# Reshaping a nanobody against alpha-ribazole phosphatase

The target is alpha-ribazole phosphatase from Pseudomonadota: MSGEFVQIDLLRHGEAEGGACYRGRTDDPLTVTGWQQMWGAVDGVVPWQGIVSSPLSRCTSFASALAERRTVPLQIDERLREMDFGDWEGRTAAELMATAPDDLTRFWQNPLHCSPPRGESLLSLRKRVLAAWNEIVDRQRPVLIVTHGGPIRVILNHVLGTPPERLMEINVPHAAMFSLRVSKNHVQMEMAG

The starting nanobody, numbered sequentially along its chain: EVQLVESGGGLVQAGDSLRLSCTASGRTISYLPVAWFRQAPGKEREFVSVINRSIGYIDYADSVRGRFSISADSAKNTVYLQMNSLKPEDTAVYYCAVTLAPGDVEVTDPDSYIHWGQGTQVTVSS

Folding the sequences together gives this model.
């Protein structure tokens, strides 16, 4: 067997309390719907030898419950937390466009070099997430990564080879799961069929 | 500057079909979440369908699932909504919208969308 591939799945947390706002460091828990979404996403899927999770509770609450149910180890990795949105936390895109459109427009046009006020840059997010991703890939073990929209966008942008400035264009719905087949030198994205 | 123009609306009878178009200018939308919303008289704007071609993602509101289909033509920078088996309850102004999807964006929530078209009226008579 040449170039053995392992399956690494990426799972975004389900719906969180607080609505459709920018949420980075804000540590809102999953809603009842969010829990249902995440259990639905993993239903019938059993390939993982472990779980790697963001430290934020909307990820770790589910990851801990899943790890216990499946009797697999859980690792918390701080590098998998969501982008820090700074002053935008708790606000929707619509609210920012209505009240302070210049900052959101600048970010929309140049996301690598503009950041939310008092927030994290996309370059910083990308660096820390890819460091974690590379370590996970190097272990060559089938794992589930439980994380957020930002980190998943970074990983998918990297795997697809698209320009880094377009990473914010990737849609990652609540409880979306993306399956990747990974070797040390190759990654293939597997579309749900 | 992104601009979205919807077309294809009109007056039809129950059971008929219509195809709506949303054409973008100022930016390629093929990598973005693009959604259709509708607003009936006296009601709030509601989600209809969303497509993101870069990841093969499509979703529909339950009220239209099986009757409507969303598709895209990247060469024309256009997203389509094919509406079959139309009902009087489908009467609304139909809007297309686009966003960047950072953080905890919910693609079914209109508050997540940054750019909107002007809307096209669909009227279904019984």
């Amino acid at each position: 067997m040449s170039g053995e591939f392992v399956q690494i799945d990426l799972l975004r947390h389900g719906e969180a309390e607080g609505g459709a706002c920018y949420r980075g460091r804000t540590d809102d828990p999953l809603t009842v719907t969010g829990w249902q979404q995440m259990w639905g996403a993993v239903d019938g899927v059993v390939p993982w030898q472990g779980i790697v999770s963001s430290p934020l509770s909307r990820c770790t609450s589910f990851a801990s419950a899943l790890a216990e149910r499946r009797t697999v180890p859980l690792q918390i990795d701080e590098r998998l937390r969501e982008m820090d949105f700074g002053d935008w936390e708790g606000r929707t895109a619509a609210e920012l466009m209505a009240t302070a459109p210049d900052d959101l427009t600048r970010f929309w046009q140049n996301p690598l070099h503009c950041s939310p006020p008092r927030g994290e840059s996309l370059l910083s997010l990308r660096k820390r997430v890819l460091a974690a991703w590379n370590e996970i890939v190097d272990r060559q073990r089938p794992v589930l990564i439980v994380t957020h929209g930002g980190p998943i966008r970074v990983i998918l942008n990297h795997v697809l080879g698209t320009p880094p400035e377009r990473l914010m264009e990737i849609n990652v719905p609540h409880a979306a799961m993306f399956s990747l087949r990974v070797s040390k030198n190759h990654v293939q994205m597997e579309m749900a069929g | 500057e992104v601009q979205l123009v919807e077309s294809g609306g009109g007056l039809v009878q129950a059971g008929d079909s219509l195809r709506l178009s949303c054409t973008a200018s100022g930016r390629t939308i093929s990598y973005l979440p693009v959604a259709w919303f509708r607003q009936a008289p006296g009601k709030e704007r509601e989600f209809v369908s969303v497509i993101n071609r870069s990841i093969g993602y499509i979703d529909y509101a339950d009220s239209v699932r099986g009757r409507f289909s969303i598709s895209a033509d990247s060469a024309k920078n256009t997203v389509y909504l094919q509406m079959n088996s139309l009902k009087p309850e489908d009467t609304a102004v139909y809007y297309c919208a686009v966003t960047l999807a950072p953080g905890d964006v919910e693609v079914t929530d209109p508050d997540s969308y940054i750019h909107w078209g002007q809307g096209t009226q669909v009227t279904v008579s019984s």

All structures and binding outcomes here are computational predictions, not experimental observations.

## 1. Position 112

The binder's Ser112, in CDR3, only grazes target Ala20 and Ala93. Does methionine in place of Ser112 disrupt association?

No, association is predicted to improve. Methionine rests against target Ala20, Cys21, Tyr22 and Thr92, probably filling space that serine leaves empty. This variant becomes the template, the design on which further changes are made.

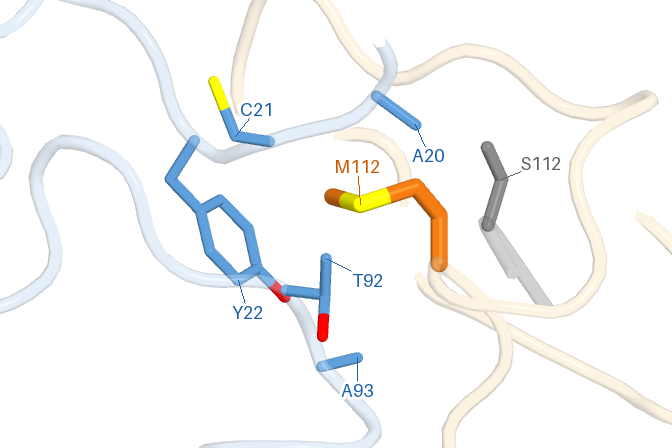
Methionine (orange) in place of Ser112 (gray), with target Ala20, Cys21, Tyr22 and Thr92 (blue). Dashes in these pictures mark polar contacts in a single prediction; some don't hold up in repeat predictions, and the text doesn't count them.

## 2. Positions 52, 54 and 102

In CDR2, Asn52 and Ser54 hydrogen-bond to the backbone of target Glu169. CDR3's Pro102 nestles among target Tyr22, Phe85, Phe107 and Met168. Is it harmful or helpful to put glutamine in place of Asn52, leucine in place of Ser54 and serine in place of Pro102?

Harmful, the prediction suggests. Glutamine and leucine both reach target Ile170, but serine keeps only Met168. Losing the aromatic contacts may be responsible, though the changes are not tested separately.

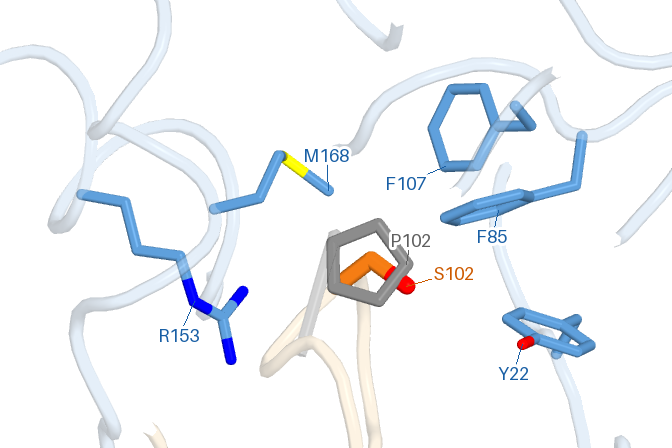
Serine in place of Pro102, with target Tyr22, Phe85, Phe107 and Met168.

## 3. Position 103

The backbone of binder Gly103 hydrogen-bonds to target Arg153. With alanine in place of Gly103, do we lose affinity?

Yes, predicted affinity falls sharply, and no reliable bound structure emerges. There may be no room for even a methyl group, or the loop may need backbone angles that only glycine adopts easily.

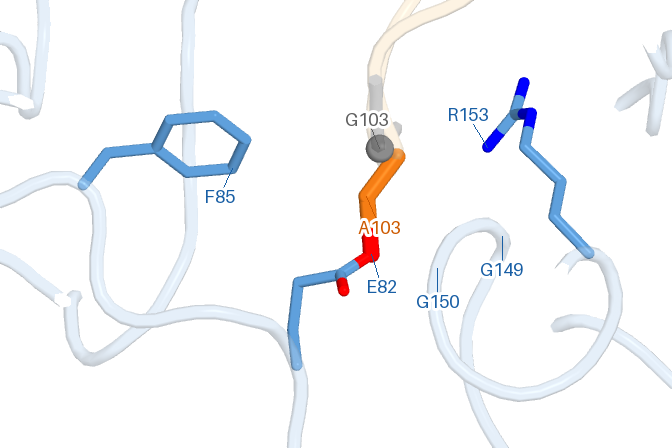
Alanine in place of Gly103, with target Gly149, Gly150 and Arg153.

## 4. Positions 31, 32 and 103

In CDR1, Tyr31 touches target Glu169, while Leu32 touches target Trp108 and Glu169. With histidine in place of Tyr31, threonine in place of Leu32 and threonine in place of Gly103, the partner of target Arg153, would you expect a stronger or weaker binder?

Much weaker, by prediction. The nanobody cannot be placed with confidence. Since alanine at 103 does the same alone, losing glycine could suffice to explain this.

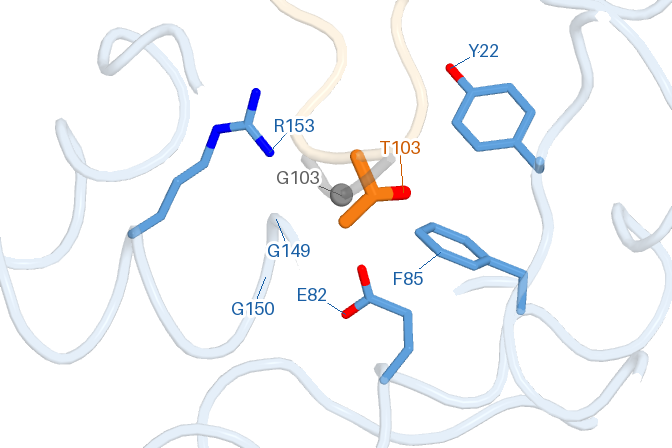
Threonine in place of Gly103, with target Phe85, Gly149, Gly150 and Arg153.

## 5. Position 100

The binder's Leu100 lies against target Phe107 and Trp108. Does aspartate in place of Leu100 hurt binding?

Yes, it badly hurts modelled binding, leaving no trustworthy complex. Burying a charge against aromatic rings probably strips away its water without offering a polar partner.

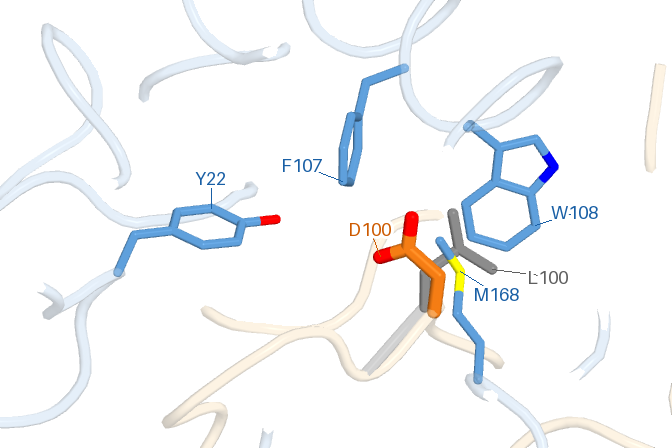
Aspartate in place of Leu100, with target Phe107 and Trp108.

## 6. Position 101

The backbone of binder Ala101 hydrogen-bonds to target Arg153 and Met168. In your view, does phenylalanine in place of Ala101 make the binder stick better?

No, computed binding is worse. Those bonds disappear, and phenylalanine merely brushes target Trp108 and Met168. The rigid ring may push the loop out of position.

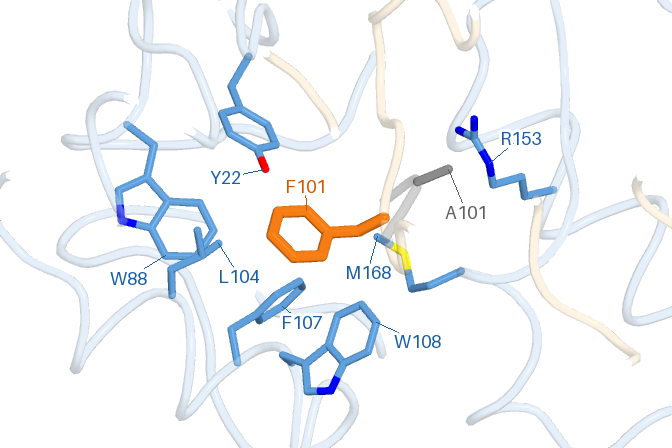
Phenylalanine in place of Ala101, with target Trp108, Arg153 and Met168.

## 7. Position 104

The binder's Asp104 forms salt bridges with target Arg12 and Arg58 and a hydrogen bond with His13, but also sits near the target's negative Glu82. Does glycine in place of Asp104 disrupt association?

Yes, predicted association is severely disrupted, with no dependable binding arrangement. The carboxylate's polar network likely outweighs any repulsion.

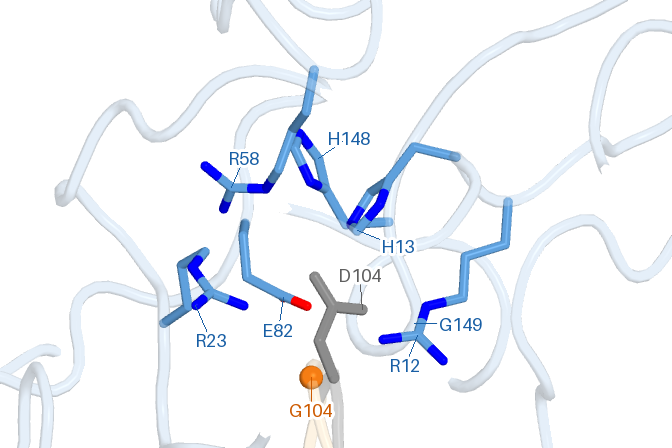
Glycine in place of Asp104, with target Arg12, His13, Arg58 and Glu82.

## 8. Position 115

At the end of CDR3, His115 leans on target Trp108. Is glutamine in place of His115 harmful or helpful?

Apparently harmful to predicted binding. Glutamine finds no lasting contact, suggesting that a flat ring suits the tryptophan better than a flexible amide.

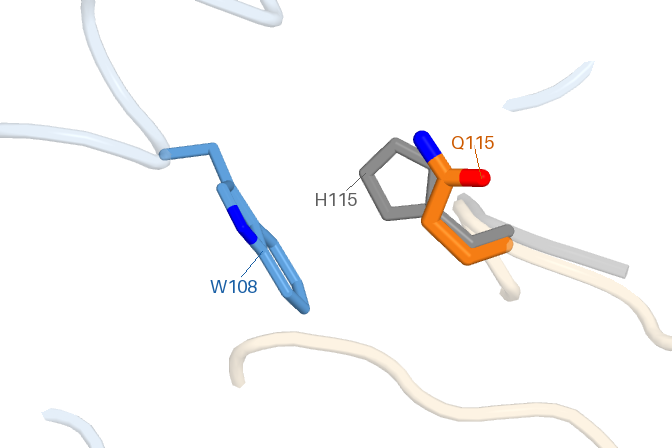
Glutamine in place of His115, with target Trp108.

## 9. Position 102

The template's Pro102 contacts target Tyr22, Phe85, Phe107 and Met168. With valine in place of Pro102, do we lose affinity?

No, we gain a great deal of predicted affinity. Valine keeps the aromatic contacts, while binder Ala101 now presses against target Met168. So modest a shift hardly explains the gain; valine may preserve a nonpolar fit while freeing the backbone from proline's ring. It joins Met112 in the template.

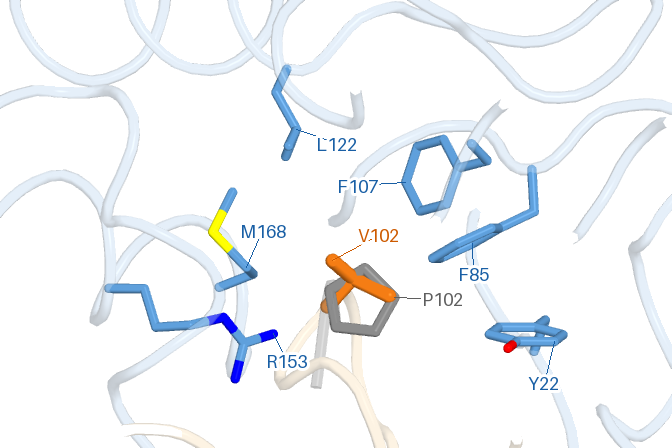
Valine in place of Pro102, with target Tyr22, Phe85 and Phe107.

## 10. Position 115

In this template, His115 both touches and hydrogen-bonds to target Trp108. Would tyrosine in place of His115 give a stronger or weaker binder?

Neither; predicted binding is comparable. Tyrosine keeps the packing without the hydrogen bond, and binder Ile114 meets target Met97. Either ring seems adequate, and the template stays unchanged.

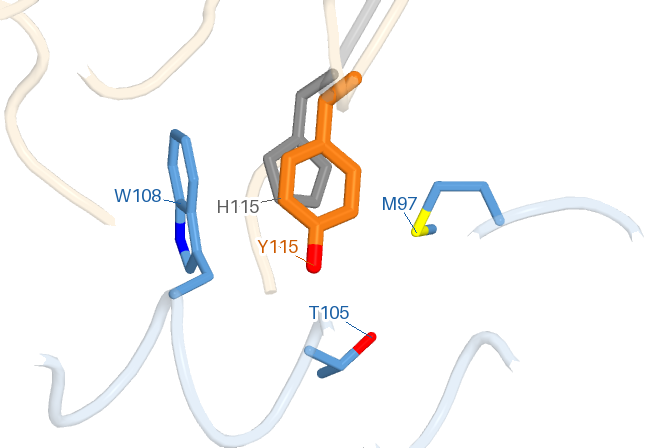
Tyrosine in place of His115, with target Met97, Thr105 and Trp108.

## 11. Positions 55, 101 and 115

Binder Ile55 touches target Ile170 and Asn171, binder Ala101 engages target Arg153 and Met168, and binder His115 meets target Trp108. Does it hurt binding to put threonine in place of Ile55, glutamine in place of Ala101 and tyrosine in place of His115?

No, it is predicted to help greatly. On the target, threonine touches Glu169, glutamine hydrogen-bonds to the backbone of Met168 and Glu169, and tyrosine contacts Met97 and Trp108 while bonding to Thr105. Binder Tyr31 also gains target Glu165 and Met168. Tyrosine alone is neutral, so the gain probably involves the other changes or the combination. All three enter the template.

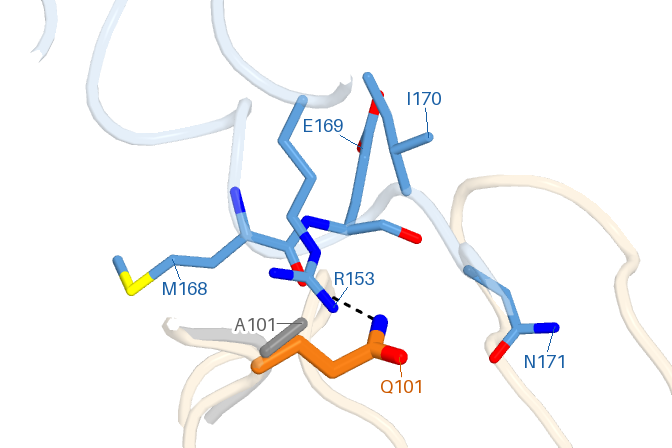
Glutamine in place of Ala101, with target Arg153, Met168 and Glu169.

## 12. Position 57

CDR2's Tyr57 rests on target Asn171 and hydrogen-bonds to it. Would you say serine in place of Tyr57 makes the binder stick better?

No, computed binding stays roughly where it was. Serine makes no consistent contact, so the tyrosine's interaction looks dispensable. The template nevertheless keeps Tyr57.

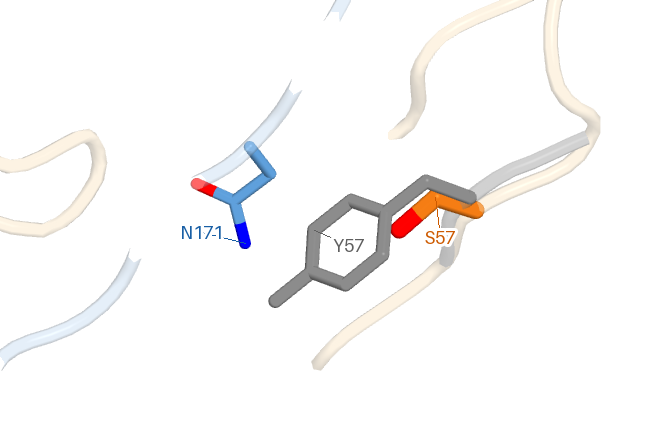
Serine in place of Tyr57, with target Asn171.

## 13. Positions 100, 101 and 111

Binder Leu100 now touches target Phe107, Trp108, Pro111 and Met168. Binder Gln101 bonds to the target backbone at Met168 and Glu169, as binder Asp111 does at Ala93 and Ala94. Do proline in place of Leu100, aspartate in place of Gln101 and threonine in place of Asp111 disrupt association?

Yes, modelled association suffers greatly. Threonine preserves the backbone bonds, but proline loses target Phe107 and Pro111, and aspartate trades glutamine's bonds for a salt bridge with target Arg153. The new charge pair seemingly cannot repay the losses, though no single change can be blamed.

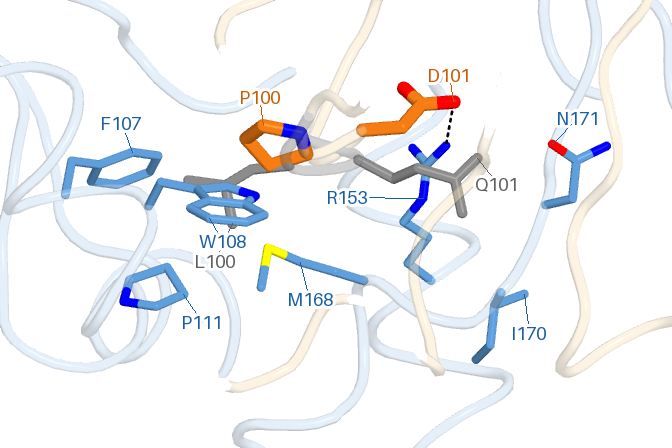
Aspartate in place of Gln101 and proline in place of Leu100, with target Phe107, Trp108, Arg153 and Met168.

## 14. Position 31

The binder's Tyr31 spreads across target Glu165, Arg166, Met168 and Glu169. Is leucine in place of Tyr31 harmful or helpful?

Harmful, according to the prediction. Leucine reaches only target Glu169, and neighboring binder residues Ile29 and Leu32 lose contacts too. The broad ring probably helps seat CDR1.

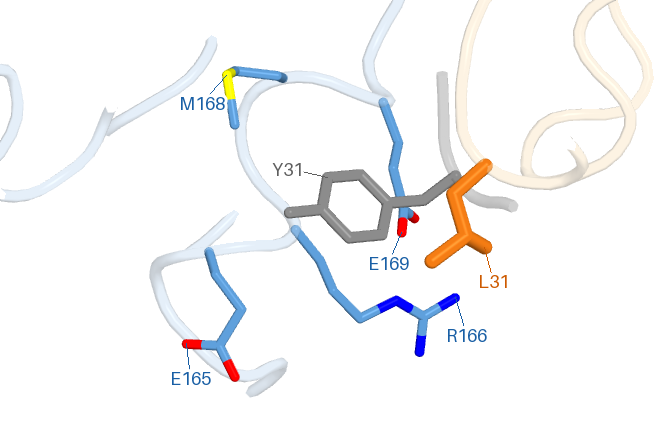
Leucine in place of Tyr31, with target Glu165, Arg166, Met168 and Glu169.

## 15. Positions 31, 32 and 101

Binder Tyr31, Leu32 and Gln101 all converge on target Met168. With lysine in place of Tyr31, isoleucine in place of Leu32 and tyrosine in place of Gln101, do we lose affinity?

Yes, expected affinity drops steeply. Lysine and isoleucine both lose target Met168, and lysine sits near the target's positive Arg166. The new tyrosine packs widely, but binder Leu100 loses target Phe107. Charge repulsion and an awkward ring at 101 may both contribute.

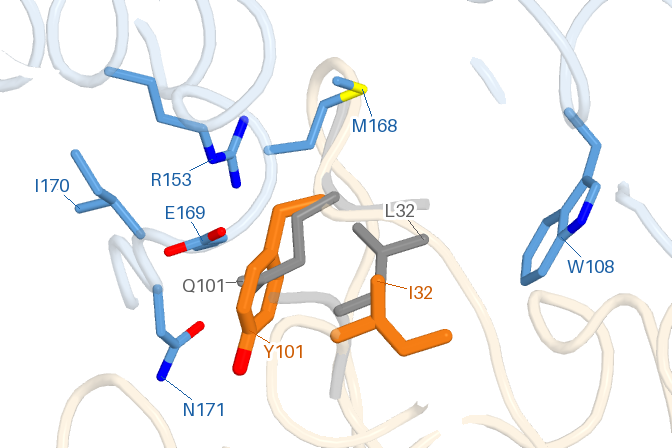
Tyrosine in place of Gln101 and isoleucine in place of Leu32, with target Trp108, Arg153 and Met168.

## What the target favors

The best design is variant 11, predicted to bind far better than the start. It carries Thr55, Gln101, Val102, Met112 and Tyr115: EVQLVESGGGLVQAGDSLRLSCTASGRTISYLPVAWFRQAPGKEREFVSVINRSTGYIDYADSVRGRFSISADSAKNTVYLQMNSLKPEDTAVYYCAVTLQVGDVEVTDPDMYIYWGQGTQVTVSS

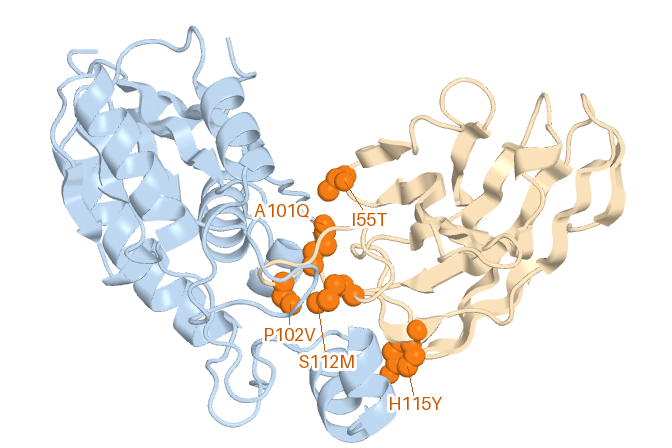
The final complex, with the target pale blue, the binder pale orange and the changed side chains as orange spheres.

The predictions favor an interface carried by CDR3: nonpolar leucine at 100 against target Phe107 and Trp108, valine at 102 against target Phe85 and Phe107, glycine at 103, and aspartate at 104 facing target Arg12 and His13. They also favor methionine at 112 beside target Tyr22, a ring at 115 against target Trp108, and tyrosine at 31 in CDR1. Binder Gln101 and Thr55 are supported only in combination with Tyr115, while position 57 tolerates serine.

They argue against a negative charge at binder position 100, an aromatic ring at 101, adding a side chain at 103, removing the carboxylate at 104, and giving up the rings at 31 and 115.